# A minibinder against a lactose/cellobiose PTS IIA subunit

The binder covers a helical surface on the phosphotransferase system (PTS) lactose/cellobiose-specific IIA subunit from Bacillales. A phenylalanine and several small residues form a nonpolar patch, bordered by acidic side chains and histidines. Two helices of the 94-residue binder lie against it.

Target sequence: MVSETIEISPEDIFGLIALSGDAKASYHQAMLLMQEGKKEEAEAAVVAGDATLKEAHAIQTKFVTLEAQGKSATVGVLMVHAQDHLMNTILVKEMLGYMMNMQNEINELKGMDQQ

Starting binder: SRERERFETLKSYLRRLVRLLKENPDIEGIKLESALDIALLVIYIAELFGEEIKGDEEFFSIYDTAVKALKRLGKGDPEYDRLVDEMRRAVRRV

Predicted complex (target, then binder):
């Protein structure tokens, strides 16, 4: 019945942008490391990216949770832009899974195992 | 203070964005989006936290690094020049 209006702060907006960017860079690094045959380092970069992505996603989860409690925010274009960063990073993570598996198989076929 | 904490948070995000740009010079998606995001964040900080940035050596170090990075990436592209100009105007008004 009665809804409350909340404000989305610049801190939340730029947190989404910066943390999503950090995670995306970690995922790009993971792919580069796998191309070099550095499987363990590539997997560590995925883990680092996942930790950072969790931080970014927590900001979105906060607003989704507040909305479920009847508290909503006016969404401006800058917040939409920030959400695009988060969603694009999630897509990169999903595609990275497939790409790293394929690269690992290519590496094995070429005999790039490191001792 | 609360305003100081908010400024420090935004400054930390600016530091992250500038580092992303510097460390990933060959990733096209990071370059274009980071340039816009950096410029917007500098403008937000200058307009909302003008008192806090006065005398803050770290902010100006990050800002100078950002300007240099955007000018390097944007050679020949007037869009980057406009972003740098907007950042400079906002900081000068402080």
């Amino acid at each position: 019945m009665v809804s409350e209006t909340i404000e989305i702060s610049p801190e939340d907006i730029f947190g989404l942008i910066a943390l999503s960017g950090d995670a995306k860079a970690s995922y790009h690094q993971a792919m580069l490391l796998m191309q070099e045959g550095k499987k363990e380092e590539a997997e560590a970069a995925v883990v680092a990216g996942d930790a950072t992505l969790k931080e970014a996603h927590a900001i979105q989860t906060k607003f989704v949770t507040l909305e479920a409690q009847g508290k909503s925010a006016t969404v401006g274009v800058l917040m939409v832009h920030a959400q695009d960063h988060l969603m694009n990073t999630i897509l990169v993570k999903e595609m990275l899974g497939y790409m790293m598996n394929m690269q690992n198989e290519i590496n094995e076929l070429k005999g790039m195992d490191q001792q | 203070s609360r305003e100081r904490e908010r400024f420090e948070t935004l400054k930390s995000y600016l530091r992250r964005l500038v580092r992303l740009l510097k460390e990933n010079p060959d990733i096209e998606g990071i370059k274009l989006e980071s340039a816009l995001d950096i410029a917007l964040l500098v403008i937000y900080i200058a307009e909302l936290f003008g008192e806090e940035i006065k005398g803050d050596e770290e902010f100006f170090s990050i800002y100078d690094t950002a300007v240099k990075a955007l000018k390097r990436l944007g050679k020949g592209d007037p869009e980057y020049d406009r972003l740098v100009d907007e950042m400079r105007r906002a900081v000068r008004r402080v």

All structures and outcomes here are computed predictions, and none has been checked by experiment. Each step mutates the parent sequence, the best design up to that point, and mutations carry forward only where stated. Numbered residues belong to the binder unless marked as the target's.

## The first helix and its surroundings

Step 1 puts aspartate in place of Arg6, which forms a salt bridge with target Glu11, and asparagine in place of loop residue Ile27, which rests on target His28. The variant is predicted to bind more weakly. Asp6 brings a like charge to the glutamate and Asn27 only grazes the histidine, so both may contribute.

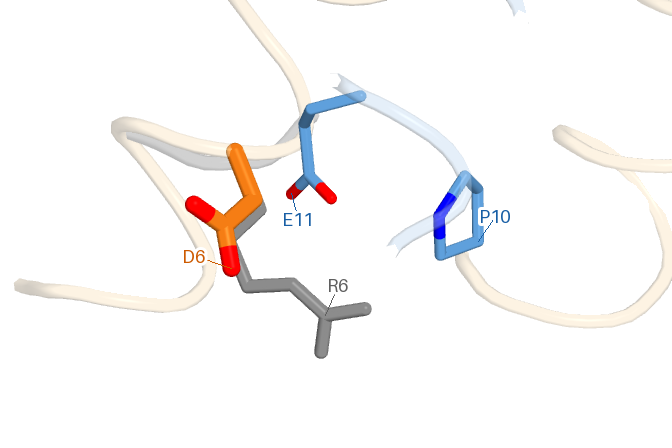
Aspartate (orange, new) in place of Arg6 (gray, old), with target Pro10 and Glu11 (blue). Only one of the repeated predictions is pictured each time, with dashes for its possible hydrogen bonds; some don't hold up in repeat predictions, and the text doesn't count them.

Step 2 tries aspartate in place of Leu10, which nestles against target Pro10, Glu11 and Phe14. The calculation strongly disfavors it. No reliable binding arrangement emerges, probably because a carboxylate is costly to bury between nonpolar rings and another acid.

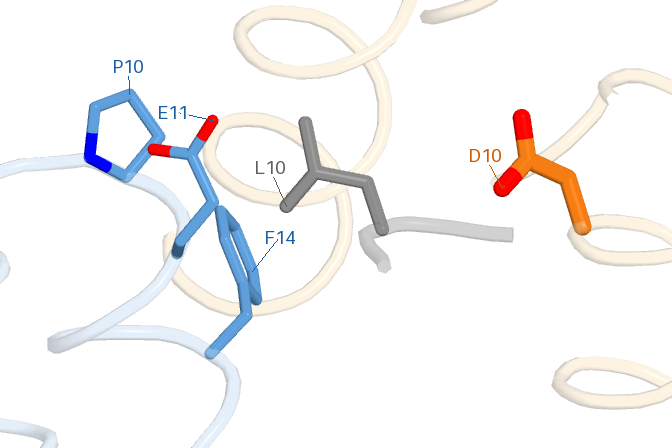
Aspartate in place of Leu10, overlaid on the parent's pose beside target Pro10, Glu11 and Phe14.

Step 3 has phenylalanine in place of Tyr13, valine in place of Leu17 and glutamate in place of Asn24. Tyr13 covers target Phe14, Gly15 and Ala18, Leu17 meets target Ala18, and Asn24 brushes target Ala25. The set is predicted to be neutral. Phe13 and Val17 keep their partners, though contacts around the loop fade, suggesting that the tyrosine hydroxyl is dispensable.

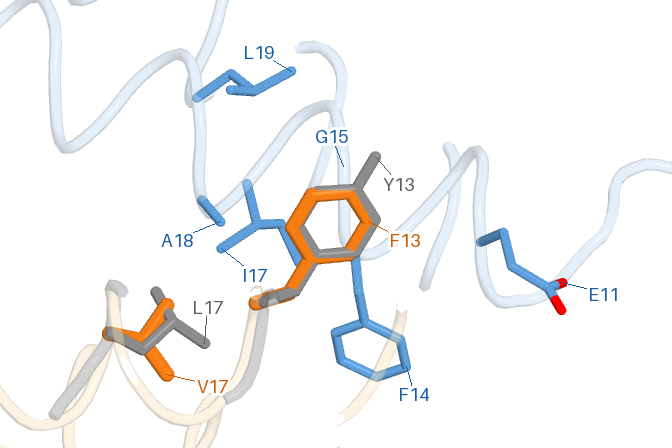
Phenylalanine in place of Tyr13 and valine in place of Leu17, near target Phe14 and Ala18.

Step 4 combines valine in place of Tyr13, tyrosine in place of Leu20 (against target Gly21 and Asp22) and valine in place of second-helix Leu40 (against target Phe14). It comes out far behind in the prediction. Val13 reaches only target Phe14, and Tyr20 trades target Asp22 for Ala25. Losing the ring at position 13 is one plausible cause.

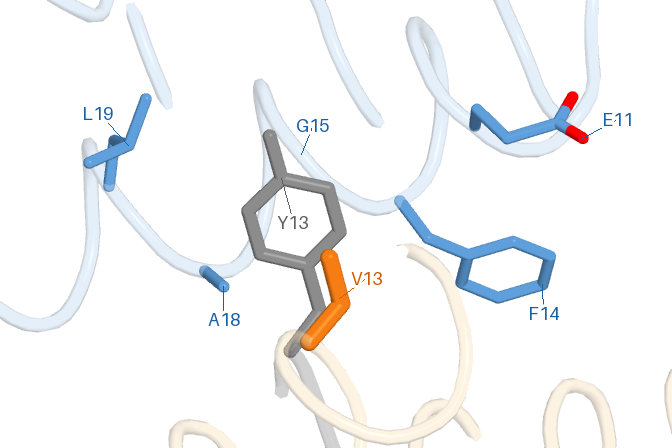
Valine in place of Tyr13, with target Phe14, Gly15 and Ala18.

Step 5 pairs valine in place of Tyr13 with threonine in place of Glu33, a second-helix neighbor of target His85. By the model, this design is much less likely to bind. Thr33 keeps its contact, but Val13 misses target Ala18, and Arg19 loses its salt bridge to target Asp22. Suspicion again falls on valine, though it is never tested alone.

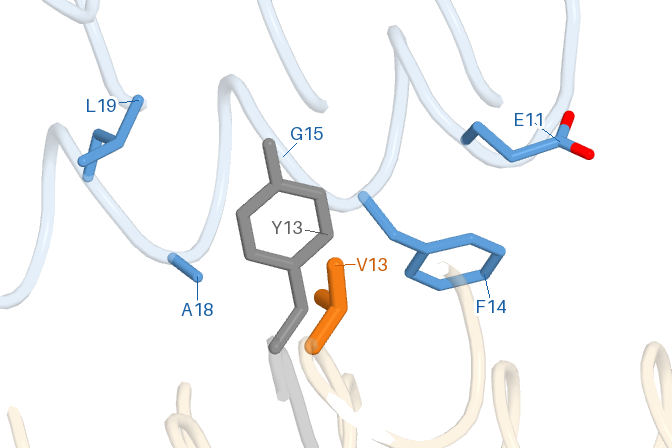
Valine in place of Tyr13, facing target Phe14, Gly15 and Ala18.

Step 6 introduces tryptophan in place of Tyr13, asparagine in place of Arg16 and isoleucine in place of Leu17. All three originals touch target Ala18, and Arg16 also pairs with target Asp22. Predicted binding is essentially unchanged. Trp13 adds target Leu19 and a hydrogen bond to the backbone of target Glu11, while Asn16 hydrogen-bonds to target Asp22. A larger ring appears to fit.

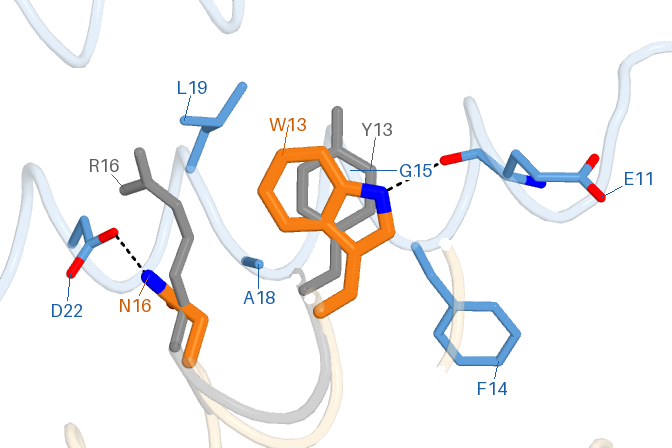
Tryptophan in place of Tyr13 and asparagine in place of Arg16, near target Glu11, Leu19 and Asp22.

Step 7 uses lysine in place of Arg6, the partner of target Glu11, with phenylalanine in place of Tyr13 and valine in place of Leu41, both on target Phe14. The combination is predicted to be deleterious. All three still touch the target, but Lys6 forms no salt bridge. Since Phe13 is tolerated in step 3, the lysine or the smaller Val41 is the likelier cause.

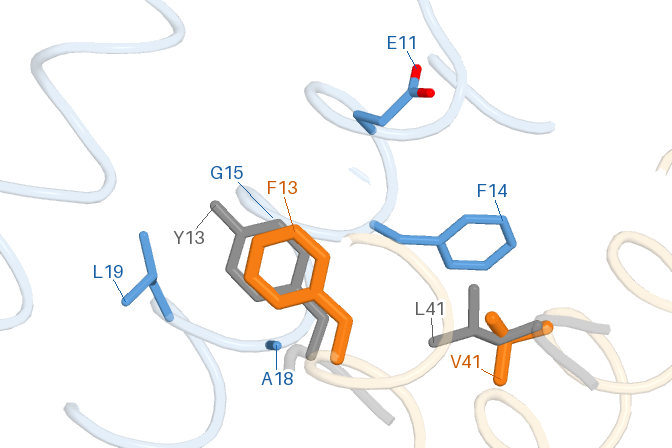
Phenylalanine in place of Tyr13 and valine in place of Leu41, around target Phe14.

Step 8 isolates asparagine in place of Arg16, which contacts target Ala18 and Asp22. The calculation disfavors it. Asn16 hardly reaches either residue and the salt bridge is gone, which suggests that the companion mutations in step 6 offset a real cost.

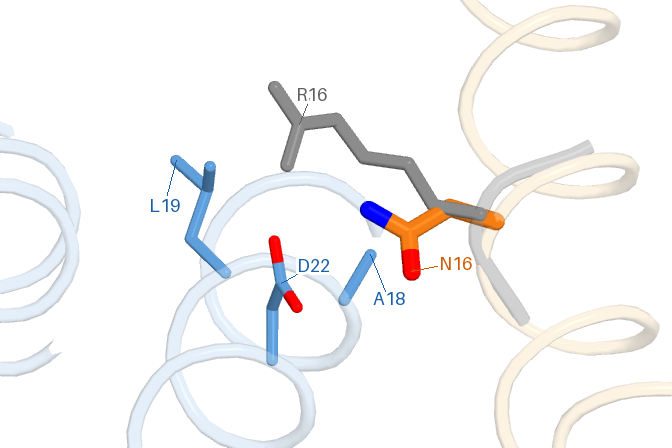
Asparagine in place of Arg16, with target Ala18, Leu19 and Asp22.

Step 9 sets isoleucine in place of both Thr9, on target Glu11, and Leu20, on target Gly21 and Asp22. The result is predicted to bind more tightly and becomes the parent sequence. Each isoleucine keeps the acidic neighbor, while Asn24 gains a hydrogen bond to target Gln29 and Ile30 reaches target His28. The loop region may be better seated, but neither mutation can be credited separately.

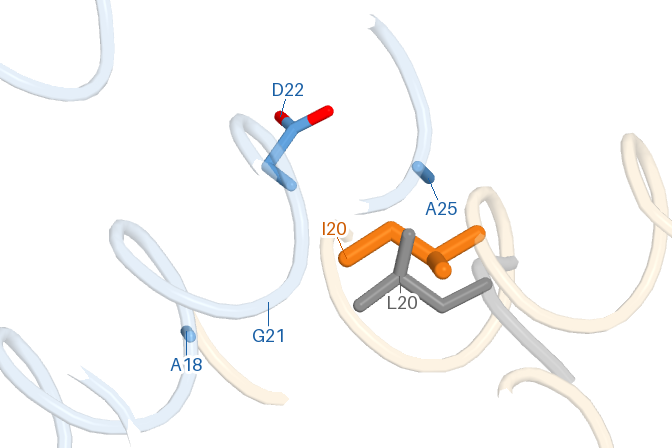
Isoleucine in place of Leu20, near target Gly21, Asp22 and Ala25.

## The second helix and the supporting scaffold

Step 10 puts glutamate in place of Leu48, a second-helix residue with no lasting target contact. It comes out ahead in the prediction and is carried forward. Glu48 also stays clear of the target, and Ile30 loses touch with target Lys24, so the contacts do not explain the gain.

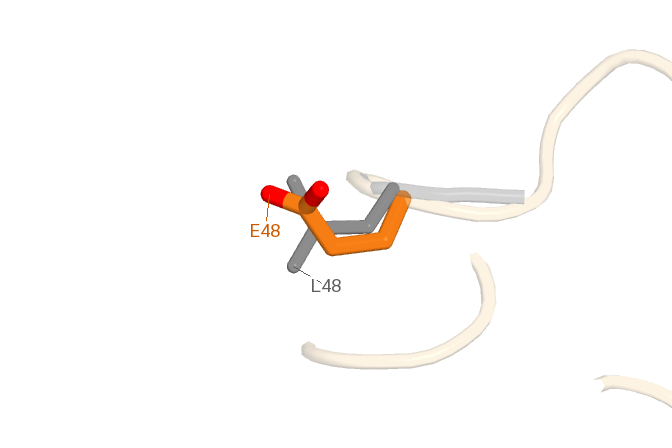
Glutamate in place of Leu48, with no target residue nearby.

Step 11 tests phenylalanine in place of Tyr13, which now also touches target Leu19, and proline in place of Tyr44, which lies on target Pro10 and Phe14. Binding is predicted to be far weaker. Phe13 retains its contacts, whereas Pro44 loses target Pro10. Proline removes a broad ring and probably distorts the helix.

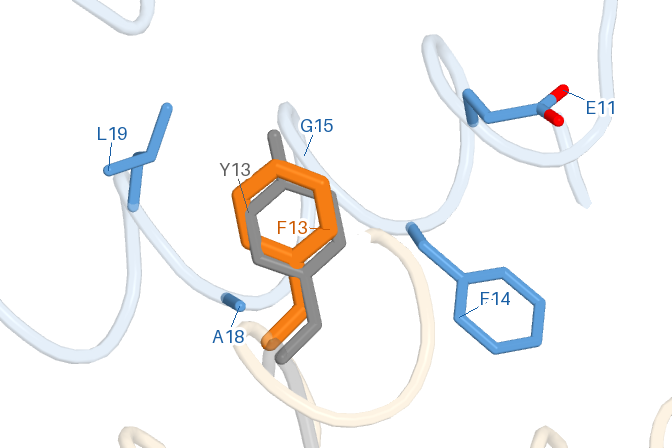
Phenylalanine in place of Tyr13, with target Phe14, Ala18 and Leu19.

Step 12 has isoleucine in place of Leu40, which skims target Phe14 and Leu78, plus leucine in place of Ile62 and glutamate in place of Asp85, away from the interface on the third and fourth helices. The prediction is about level with the parent sequence. Ile40 sits more closely against both partners, so a similar hydrophobic side chain seems acceptable.

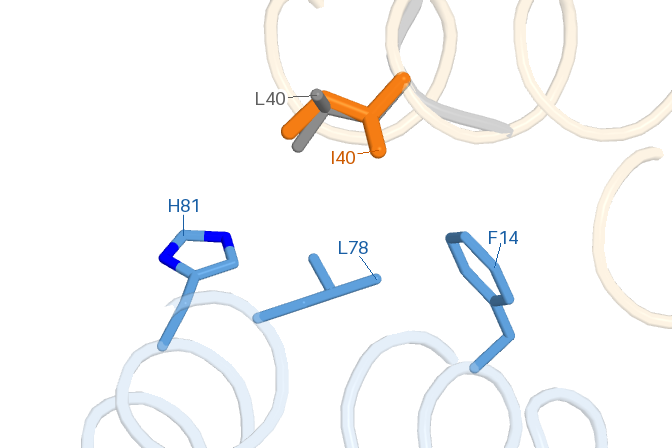
Isoleucine in place of Leu40, near target Phe14, Leu78 and His81.

Step 13 tries aspartate in place of Glu3, early in the first helix and without a regular target partner. The mutation is predicted to be neutral. Asp3 has no partner either and keeps the charge, which probably explains the result.

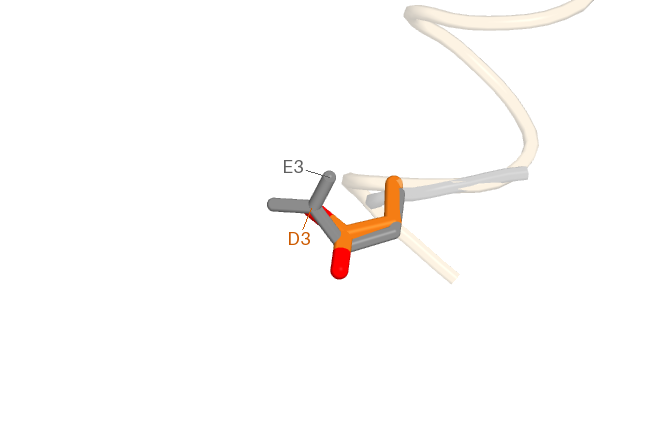
Aspartate in place of Glu3, with no target residue in range.

Step 14 brings glutamate in place of Leu32 and lysine in place of Ala39 on the second helix, and serine in place of Thr65 on the third. None of the originals consistently touches the target. The calculation favors the trio, which joins the parent sequence. The new residues also lie off the interface. Ile30 regains target Lys24, but any effect on the interface appears indirect.

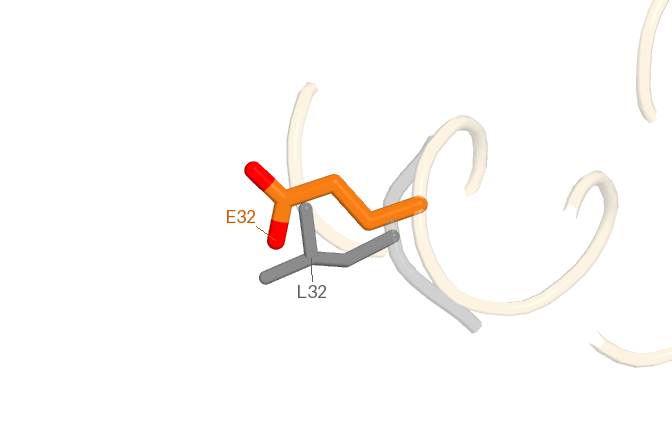
Glutamate in place of Leu32, with no target residue close by.

## The histidine edge and the central patch

Step 15 combines lysine in place of Arg16, lysine in place of Glu33 and glutamate in place of Asp37. Arg16 pairs with target Asp22 and Glu33 with target Lys24, while Asp37 hydrogen-bonds to target His81 and His85. The set is predicted to be strongly deleterious. Lys16 and Glu37 preserve those polar links, but Lys33 loses its salt bridge, and packing loosens at positions 6, 9 and 10. The charge reversal or the longer acid may shift the binder.

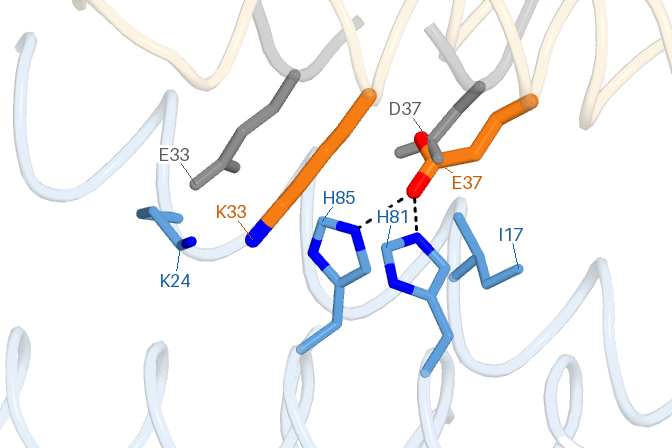
Glutamate in place of Asp37 and lysine in place of Glu33, with target Lys24, His81 and His85.

Step 16 puts alanine in place of Ile30, which spans target Lys24, Ala25 and His28, and phenylalanine in place of Leu36, which grazes target His81. The model rates this variant less likely to bind. Ala30 falls short of the target, Phe36 adds no contact, and the Glu33 salt bridge disappears. Lost bulk at position 30 is the likelier reason.

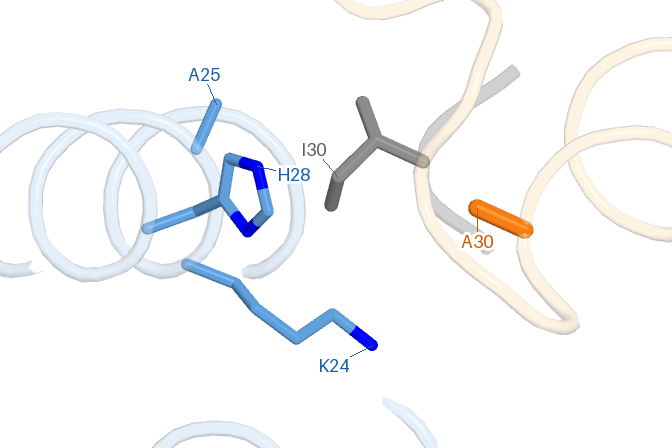
Alanine in place of Ile30, with target Lys24, Ala25 and His28.

Step 17 uses aspartate in place of Asn24, hydrogen-bonded to target Gln29, and asparagine in place of Leu40, lightly touching target Phe14, Leu78 and His81. The pair comes out far behind in the prediction. Asp24 loses the hydrogen bond, and Asn40 sets a polar amide against target Phe14. Either could be costly.

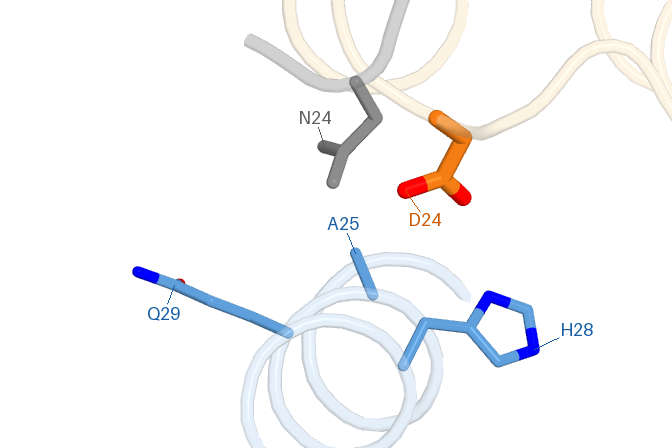
Aspartate in place of Asn24, near target Ala25, His28 and Gln29.

Step 18 has tyrosine in place of Leu10 and phenylalanine in place of Tyr44, both on target Phe14, with threonine in place of Ile30, on target Lys24, Ala25 and His28. It is predicted to bind more weakly. Phe44 keeps its partners and Tyr10 hydrogen-bonds to the backbone of target Glu11, but Arg6 loses its salt bridge and Thr30 disengages. Those losses may outweigh the new bond.

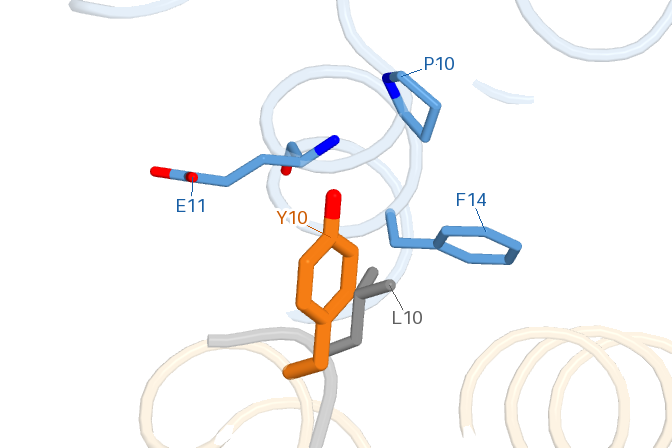
Tyrosine in place of Leu10, with target Pro10, Glu11 and Phe14.

## The whole interface

The best design is that of step 14, carrying Ile9, Ile20, Glu32, Lys39, Glu48 and Ser65. It comes out far ahead of the starting binder in the prediction, with a confidently modelled interface.

Final binder: SRERERFEILKSYLRRLVRILKENPDIEGIKEESALDIKLLVIYIAEEFGEEIKGDEEFFSIYDSAVKALKRLGKGDPEYDRLVDEMRRAVRRV

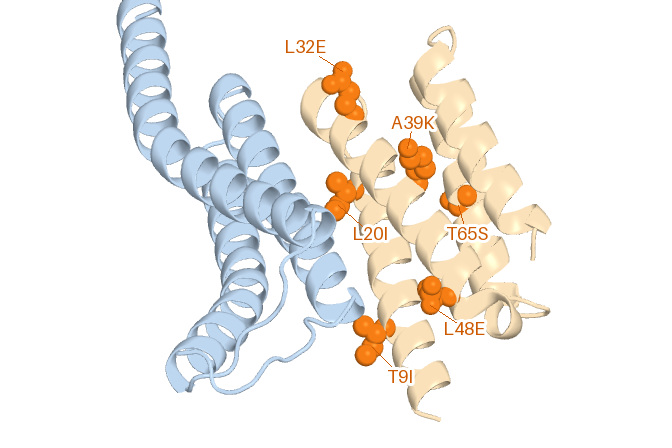
The final complex, with the target pale blue, the binder pale orange and mutated side chains as orange spheres.

The predictions favor a hydrophobic cover for target Phe14, made by Leu10, Leu41, Tyr44 and an aromatic ring at position 13 that extends over target Gly15 and Ala18. Around it they favor complementary charges: Arg6 for target Glu11, Arg16 and Arg19 for target Asp22, and Glu33 for target Lys24. Ile30 supplies bulk beside target His28, Asp37 hydrogen-bonds to target His81 and His85, and Asn24 to target Gln29. Isoleucines at 9 and 20 are favored together, and some polar mutations outside the interface also help in the model.

Designs fare worse in the calculation when they include acidic or amide groups at positions 10 or 40, smaller side chains at 13 or 30, reversed charges at 6 or 33, or proline at 44. Most of these warnings rest on combined mutations, and only aspartate at 10 and asparagine at 16 are shown to be disfavored on their own.